# Side-chain swaps in a nanobody against a Hymenobacter PKD domain-containing protein

The target is a PKD domain-containing protein from Hymenobacter.

Target sequence: MRPPFLFRPAMLATGILLFAACSKKPEACFSVDKGSLSTKVNEEIQLNATCSNDADSYAWEYGDGAIEAGAIVKHKYVRAGTYTVKMTAKGDGKSDTASKEVVIQ

Starting nanobody, numbered sequentially rather than by an antibody scheme: QVQLAESGGGLVQPGGSLRLSCSASGGISSLFIEGWYRQAPGKQRELVASILVDEGSTTNYADSVKGRFTISRDNVEKRVYLEMNNLKPEDTAVYYCNALDDDDIYWGQGTQVTVSS

A model of the two together, with the target as the first chain:
Amino acid sequence: MRPPFLFRPAMLATGILLFAACSKKPEACFSVDKGSLSTKVNEEIQLNATCSNDADSYAWEYGDGAIEAGAIVKHKYVRAGTYTVKMTAKGDGKSDTASKEVVIQ
Amino acid sequence: QVQLAESGGGLVQPGGSLRLSCSASGGISSLFIEGWYRQAPGKQRELVASILVDEGSTTNYADSVKGRFTISRDNVEKRVYLEMNNLKPEDTAVYYCNALDDDDIYWGQGTQVTVSS
């Protein structure tokens, strides 16, 4: 029988360990569910942030002046150009951000 | 329910400075991001600056305003500010503050900034 891996049962265990566990930072992640990050004016895309970790809310800045909240969102660009889509994931008073370029012709 | 109100706009000469303020009435239960957007006649609304409401208070700026504008937030009074220095004619626009909570997006009615000699 393998000896159990003793996770430092050190006398430091009590309140300090609980404090560390409460400080987890979210990990932002999103993908394109429908459409493409290279597409045409007025074509709708669907973005999905549910691959994020330790997040309970999501905000989107589409780079064309539009913004939206939610884990799964839809957007269409009405002018050609290159935009940066930024998604911010929030959890436990902390945030993380992920970005992708969108090219609209 | 929640109302945002901008103040501090006006007419200023190139090279001048203005400070915009935004206040909220009503409660925003889970404030997330606050920011400033602007819209010039015939143009799309664009981000000017945003600030995350978290421990780091990370800011983001449009390239056209970096080094000249500063966003800041008073967490006690729930006010957000935009310090605008070295103003240029291309900064002329209606400036809108906004706030996002977990579920909703709020916009102010806008304040006019005009940079003209």

All structures and binding effects described here are inferred by computation, and none has been observed experimentally.

## 1. L52I and L100F

The first variant combines L52I in CDR2 with L100F in CDR3, and it ranks far higher than the start. Binder L52 rested on target T88, whereas isoleucine only grazes that area. The new F100 keeps leucine's contacts with target A59 and I67 and extends to A69, which binder I105 now reaches too. A broad ring plausibly covers these nonpolar strand residues better, although a double swap cannot assign credit. This variant becomes the incumbent, the design to beat.

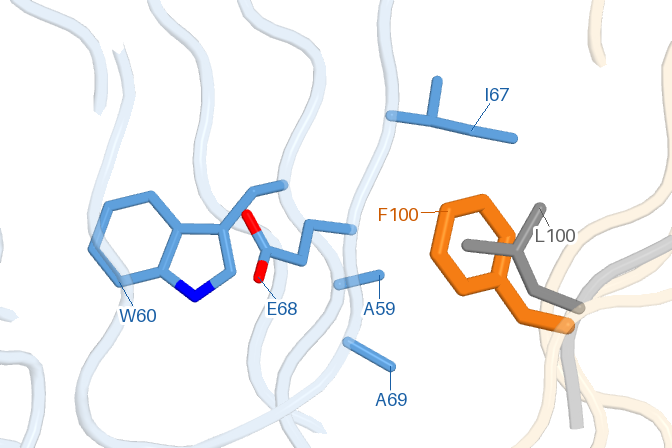
L100F beside target A59, I67 and A69, with the old side chain in gray, the new one in orange and target residues in blue. Only one of the repeated predictions is pictured each time, with dashes for its possible hydrogen bonds; the discussion ignores those that don't recur across predictions.

## 2. L31E

With L31E in CDR1, predicted affinity falls sharply. Leucine only brushed target K90, and an acid near a lysine might seem attractive, yet the variant yields no reliable binding geometry. So faint an original contact does not explain the loss, and the incumbent stays.

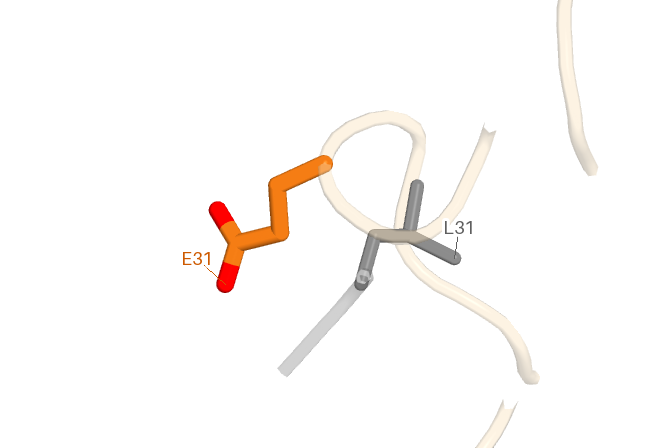
L31E laid onto the earlier design's pose, with no target residue close enough to draw.

## 3. I33E

The CDR1 swap I33E ranks far lower and is dropped. Isoleucine lay against target T88. Glutamate hydrogen-bonds to that threonine and forms a salt bridge with target K86, but it also sits close to the target's acidic E61. Repulsion and the cost of stripping water from a charge probably outweigh the new bonds.

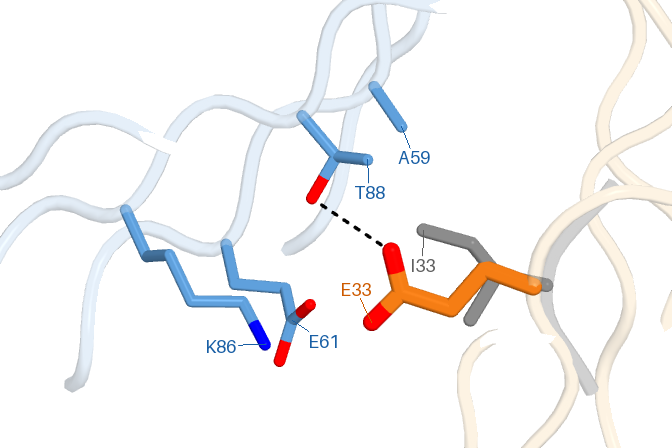
I33E with target A59, E61, K86 and T88.

## 4. F100M

Predicted affinity falls when F100M replaces the CDR3 ring. Methionine still meets target A59 and I67, but both it and binder I105 lose A69, while binder D102 regains close contact with target S57. A flexible chain seems to cover this patch less well than a flat ring, so F100 stays.

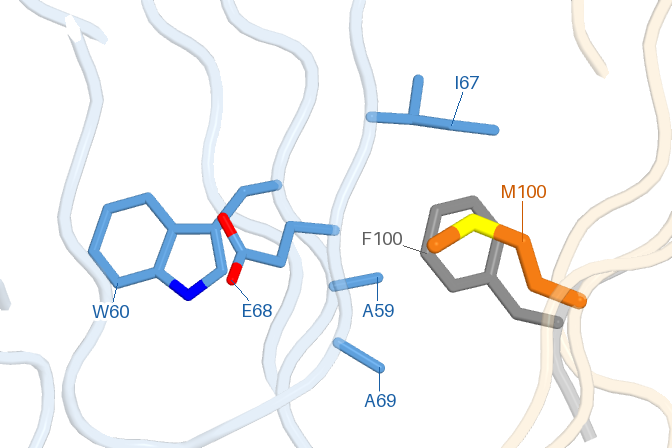
F100M with target A59, I67, E68 and A69.

## 5. F32G

Removing a CDR1 side chain through F32G brings a large drop in predicted affinity. Phenylalanine spread across target S57, Y58, A59, T88, A89 and K90, while glycine hardly reaches K90. Binder D102 also loses its hydrogen bond to S57 and its salt bridge with K90. The ring, which is retained, appears both to cover the strands and to support the neighbouring polar contacts.

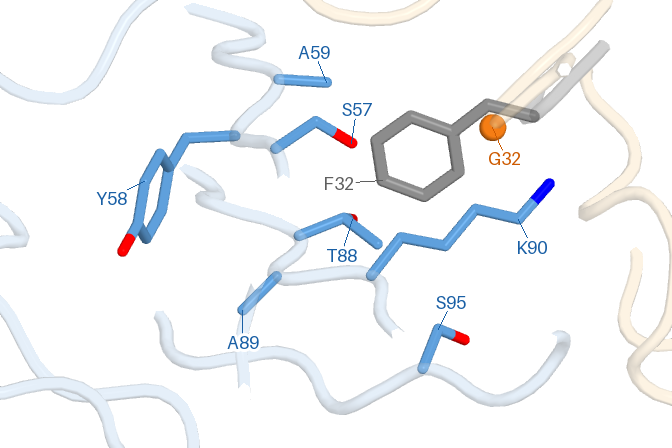
F32G with target S57, Y58, A59, T88 and K90.

## 6. N98L

N98L, in CDR3, ranks far below the incumbent and is discarded. Leucine makes fuller contact with target I67 than asparagine did, while elsewhere binder Q44 loses a hydrogen bond to target R79. These changes do not readily account for so large a fall. An added hydrophobic contact is no guarantee of a higher rank.

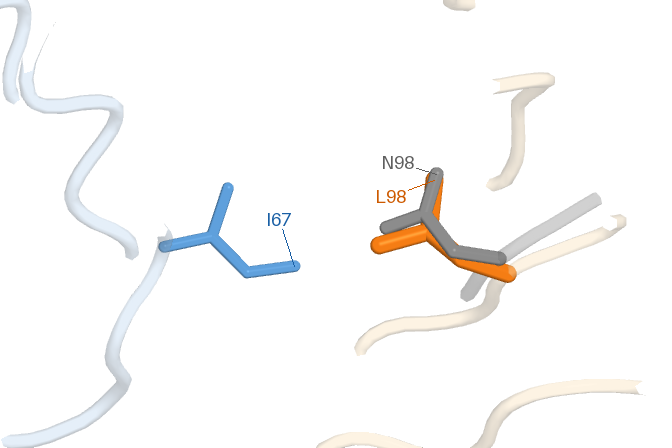
N98L beside target I67.

## 7. D54Y

The variant carrying D54Y in CDR2 ranks lower. Aspartate hydrogen-bonded to target S95, whereas tyrosine lies along K90, G93 and K94, and the bond from binder Q44 to target R79 again disappears. A small acid may suit this lysine-rich edge better than a bulky ring. D54 remains.

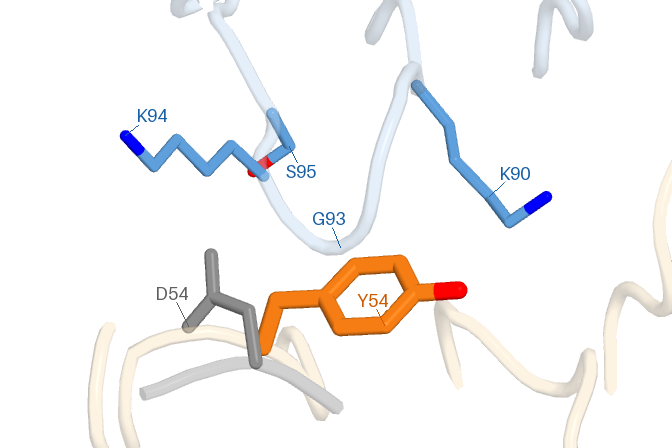
D54Y with target K90, G93, K94 and S95.

## 8. F32Y and I105V

Pairing F32Y in CDR1 with I105V in CDR3 leaves predicted affinity essentially unchanged. Tyrosine keeps target S57, A59 and K90 but gives up Y58, T88 and A89. Valine meets target I67, E68 and A69, just as isoleucine did. Both conservative swaps may be tolerated, or their effects may cancel. Neither is adopted.

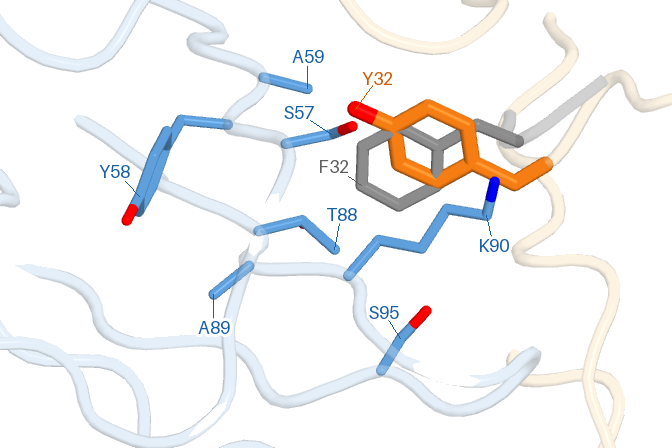
F32Y with target S57, A59, T88 and K90.

## 9. I33L

I33L ranks higher and gives a new incumbent. The CDR1 side chain trades contact with target T88 for contact with E61. Around it, binder S50 gains a hydrogen bond to E61, binder I52 settles onto T88, and binder F100 reaches target E68. Leucine and isoleucine differ only in branching, so the gain probably comes from a shape that lets the neighbours fit better.

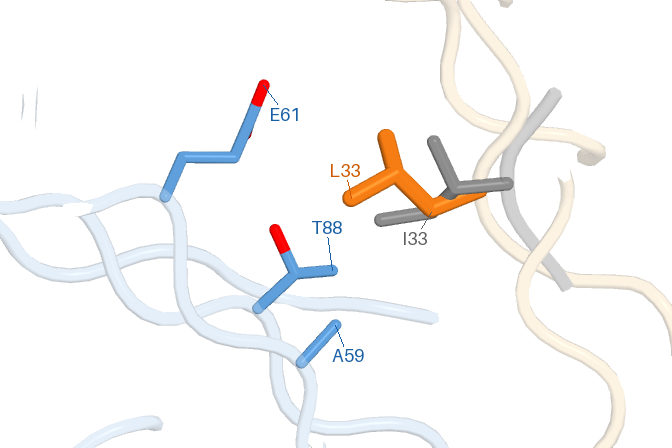
I33L with target A59, E61 and T88.

## 10. F100L

Restoring the original CDR3 residue with F100L makes predicted affinity fall steeply. Leucine touches target A59 and A69 but misses I67 and E68, and binder Q44 and R45 lose hydrogen bonds to the backbone of target D64 and G65. Gains elsewhere, including binder E55 against target K94, do not compensate. This single swap supports phenylalanine as a contributor to the first variant's gain, and the ring is kept.

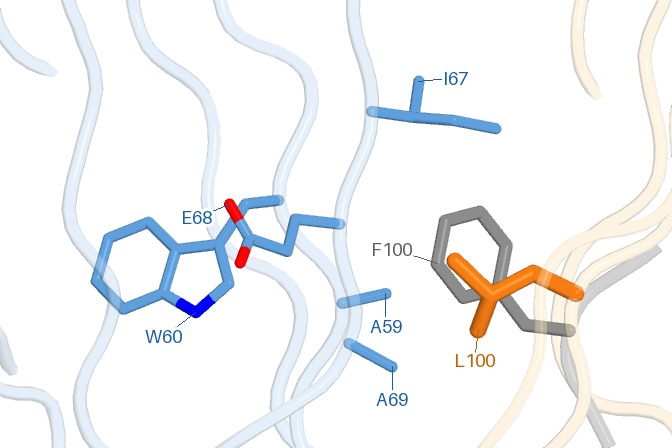
F100L with target A59, I67, E68 and A69.

## 11. I52H

The CDR2 swap I52H ranks lower. Histidine exchanges isoleucine's contact with target T88 for hydrogen bonds to S95 and T97. Binder D54 also bonds to S95, while binder F100 loses target E68. Surface hydroxyls already bond well to water, so the new pairings may gain less than the lost packing costs. The incumbent keeps I52.

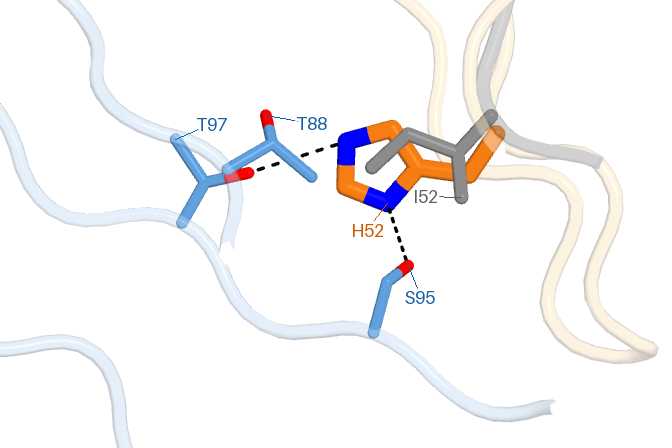
I52H with target T88, S95 and T97.

## 12. L33W and F100L

Together, L33W and F100L rank far lower, and neither is kept. Tryptophan extends from target E61 to A59 and I67, while L100 again loses I67 and E68. The contacts of binder S50 with E61 and binder I52 with target T88 vanish. F100L was already very costly alone, so tryptophan's own effect is unclear, but it does not make up for the missing CDR3 ring.

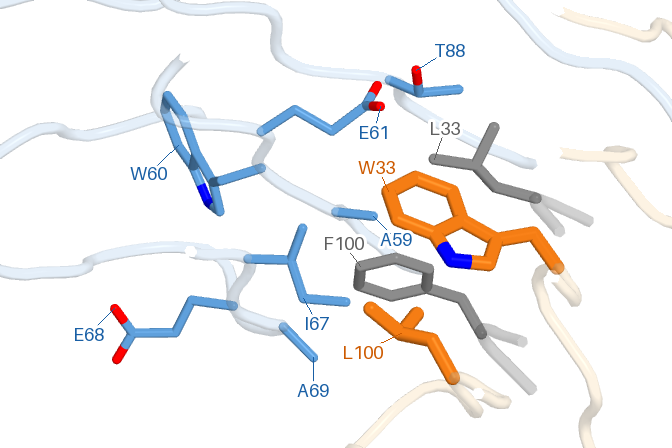
F100L and L33W with target A59, E61, I67, E68 and A69.

## 13. I105A

Predicted affinity rises with I105A in CDR3, and this variant takes over as incumbent. Alanine still touches target I67 and E68 but gives up A69. Binder Y37 gains a hydrogen bond to target E61, and binder D102 moves against target S57. Meanwhile, binder L33 and S50 loosen from E61, and binder I52 from target T88. Less bulk may let the nanobody seat differently, although these mixed changes offer no single explanation.

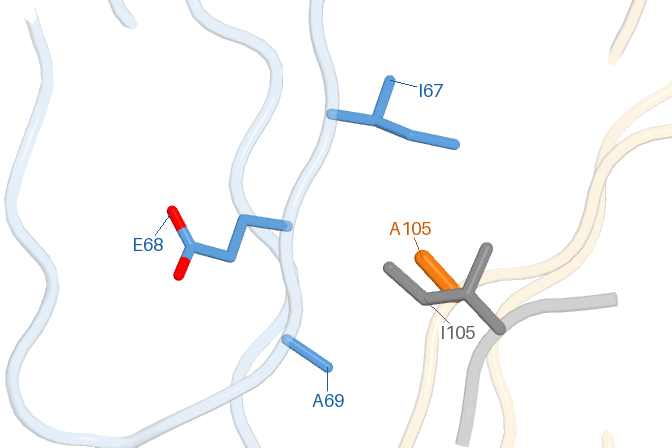
I105A with target I67, E68 and A69.

## 14. E55N

E55N in CDR2 ranks far lower and is set aside. Glutamate lay against target K94, whereas asparagine finds no lasting partner. The nanobody changes position, and binder F32 loses target T88. Glutamate's length or its negative charge may help hold this loop beside the lysine, even though the modelled contact is not a salt bridge.

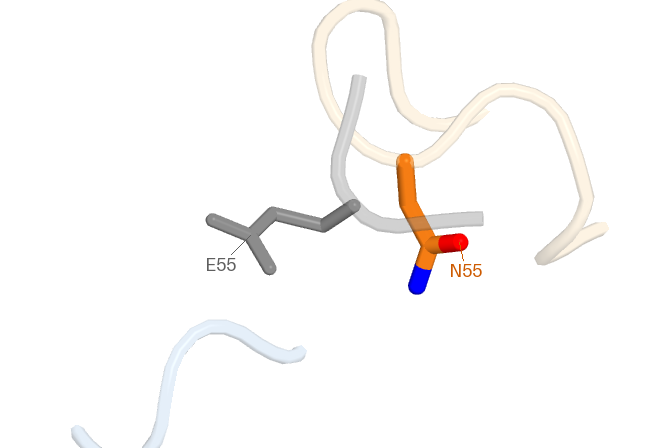
E55N with the old binder laid onto the new pose, and no target residue close enough to draw.

## 15. E55Y

Predicted affinity also falls a long way with E55Y. Where binder E55 met target K94, the tyrosine variant has no trustworthy placement to inspect. Neither a shorter amide nor a larger ring replaces glutamate, which is consistent with a role for its charge. E55 stays.

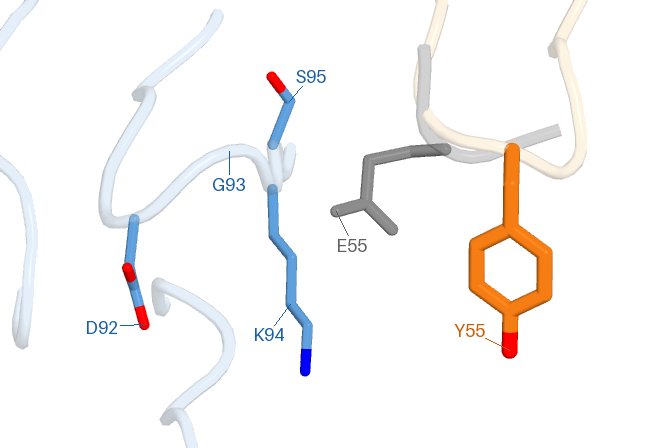
E55Y laid onto the earlier design's pose, with target D92, G93, K94 and S95.

## 16. F32K and F100N

The combination of F32K and F100N ranks far beneath the incumbent. Binder F32 covered target S57, A59, T88 and K90, and binder F100 covered A59, I67 and E68. With both rings replaced by polar side chains, the complex cannot be modelled with confidence. Lost packing is a likely cause, and lysine might also repel K90, but the effects cannot be separated. Both rings are retained.

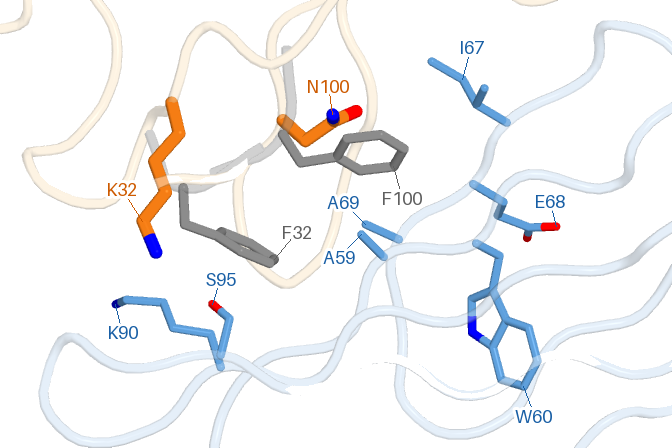
F100N and F32K laid onto the earlier design's pose, with target A59, I67, A69 and K90.

## 17. F32V and S50W

A large fall in predicted affinity follows F32V in CDR1 with S50W in CDR2. Valine keeps target S57 and picks up A69, but loses A59, T88 and K90. Tryptophan lands on target I67, whereas serine only skimmed E61 and K86. The nanobody is displaced, bringing its L33 and L47 onto I67 and pulling its Y37 away from target E61, G65 and I67. Either swap could drive this rearrangement, and both are discarded.

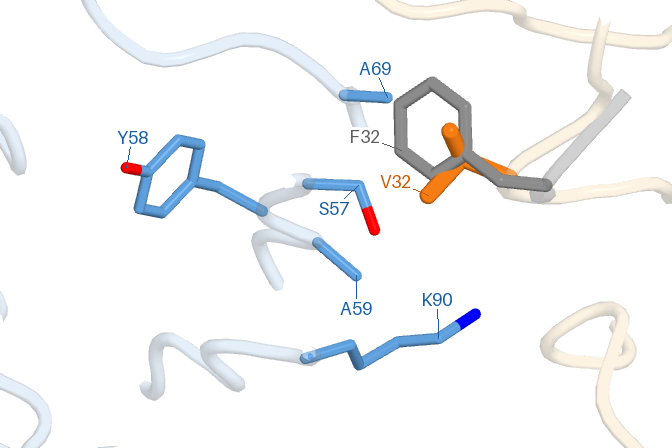
F32V with the old binder laid onto the new pose, showing target S57, A59, A69 and K90.

## 18. L33D

L33D ranks far lower, so the incumbent stands. Leucine by now makes only light contact with target A59, E61 and T88, yet aspartate leaves the binding geometry unresolved. As with glutamate at this position, an acid near E61 is the likely problem. A position can matter for what it excludes even when it touches little.

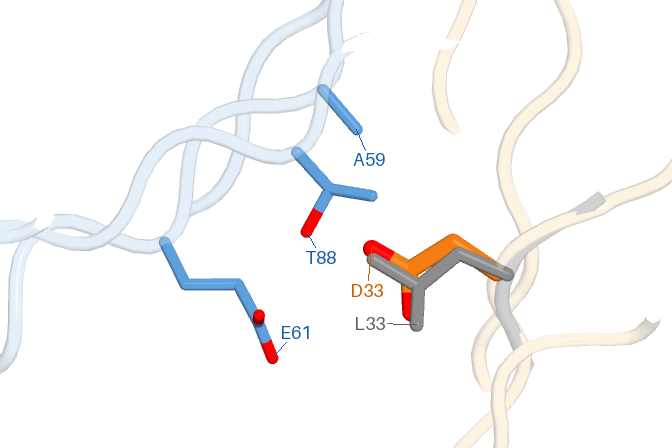
L33D laid onto the earlier design's pose, with target A59, E61 and T88.

## What the predictions favor

The best design overall is variant 13, which carries I33L, L52I, L100F and I105A. It ranks far higher than the start, and its interface is predicted with confidence.

Final sequence: QVQLAESGGGLVQPGGSLRLSCSASGGISSLFLEGWYRQAPGKQRELVASIIVDEGSTTNYADSVKGRFTISRDNVEKRVYLEMNNLKPEDTAVYYCNAFDDDDAYWGQGTQVTVSS

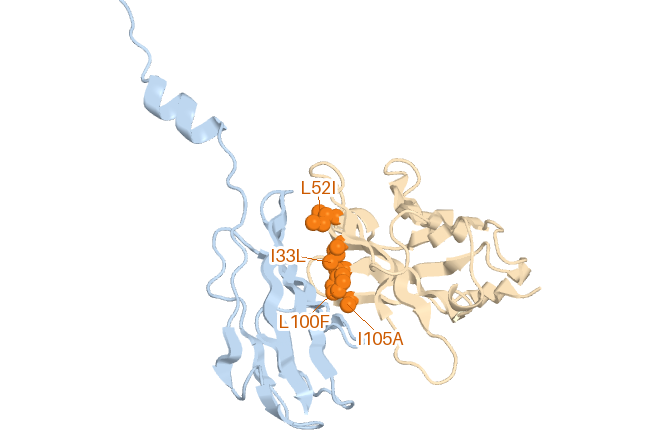
The whole final complex, with the target in pale blue, the binder in pale orange and side chains that differ from the start as orange spheres.

The predictions favor aromatic rings lying across the target's strands. Binder F32 covers target S57, A59, T88 and K90, while binder F100 covers A59, I67 and E68. Phenylalanine outranks methionine and leucine at 100, and tyrosine may be tolerated at 32. Target I67 is a hub, also contacted by binder Y37, N98, A105 and W107.

Polar residues border this core. Binder D102 hydrogen-bonds to target S57 and forms a salt bridge with K90, despite the like charge of nearby D56. Binder E55 lies against target K94. From the framework, Y37 bonds to target E61, R45 bonds to the backbone of G65, and Q44 rests against R79. The models also prefer leucine at binder position 33, isoleucine over histidine at 52, aspartate over tyrosine at 54, and a small alanine at 105.

On these predictions, avoid acids at binder positions 31 and 33, leucine at 98, losing either phenylalanine ring, and trading E55 for a neutral residue. Extra hydrogen bonds or hydrophobic contacts are not enough by themselves, since several variants gain them and still rank lower.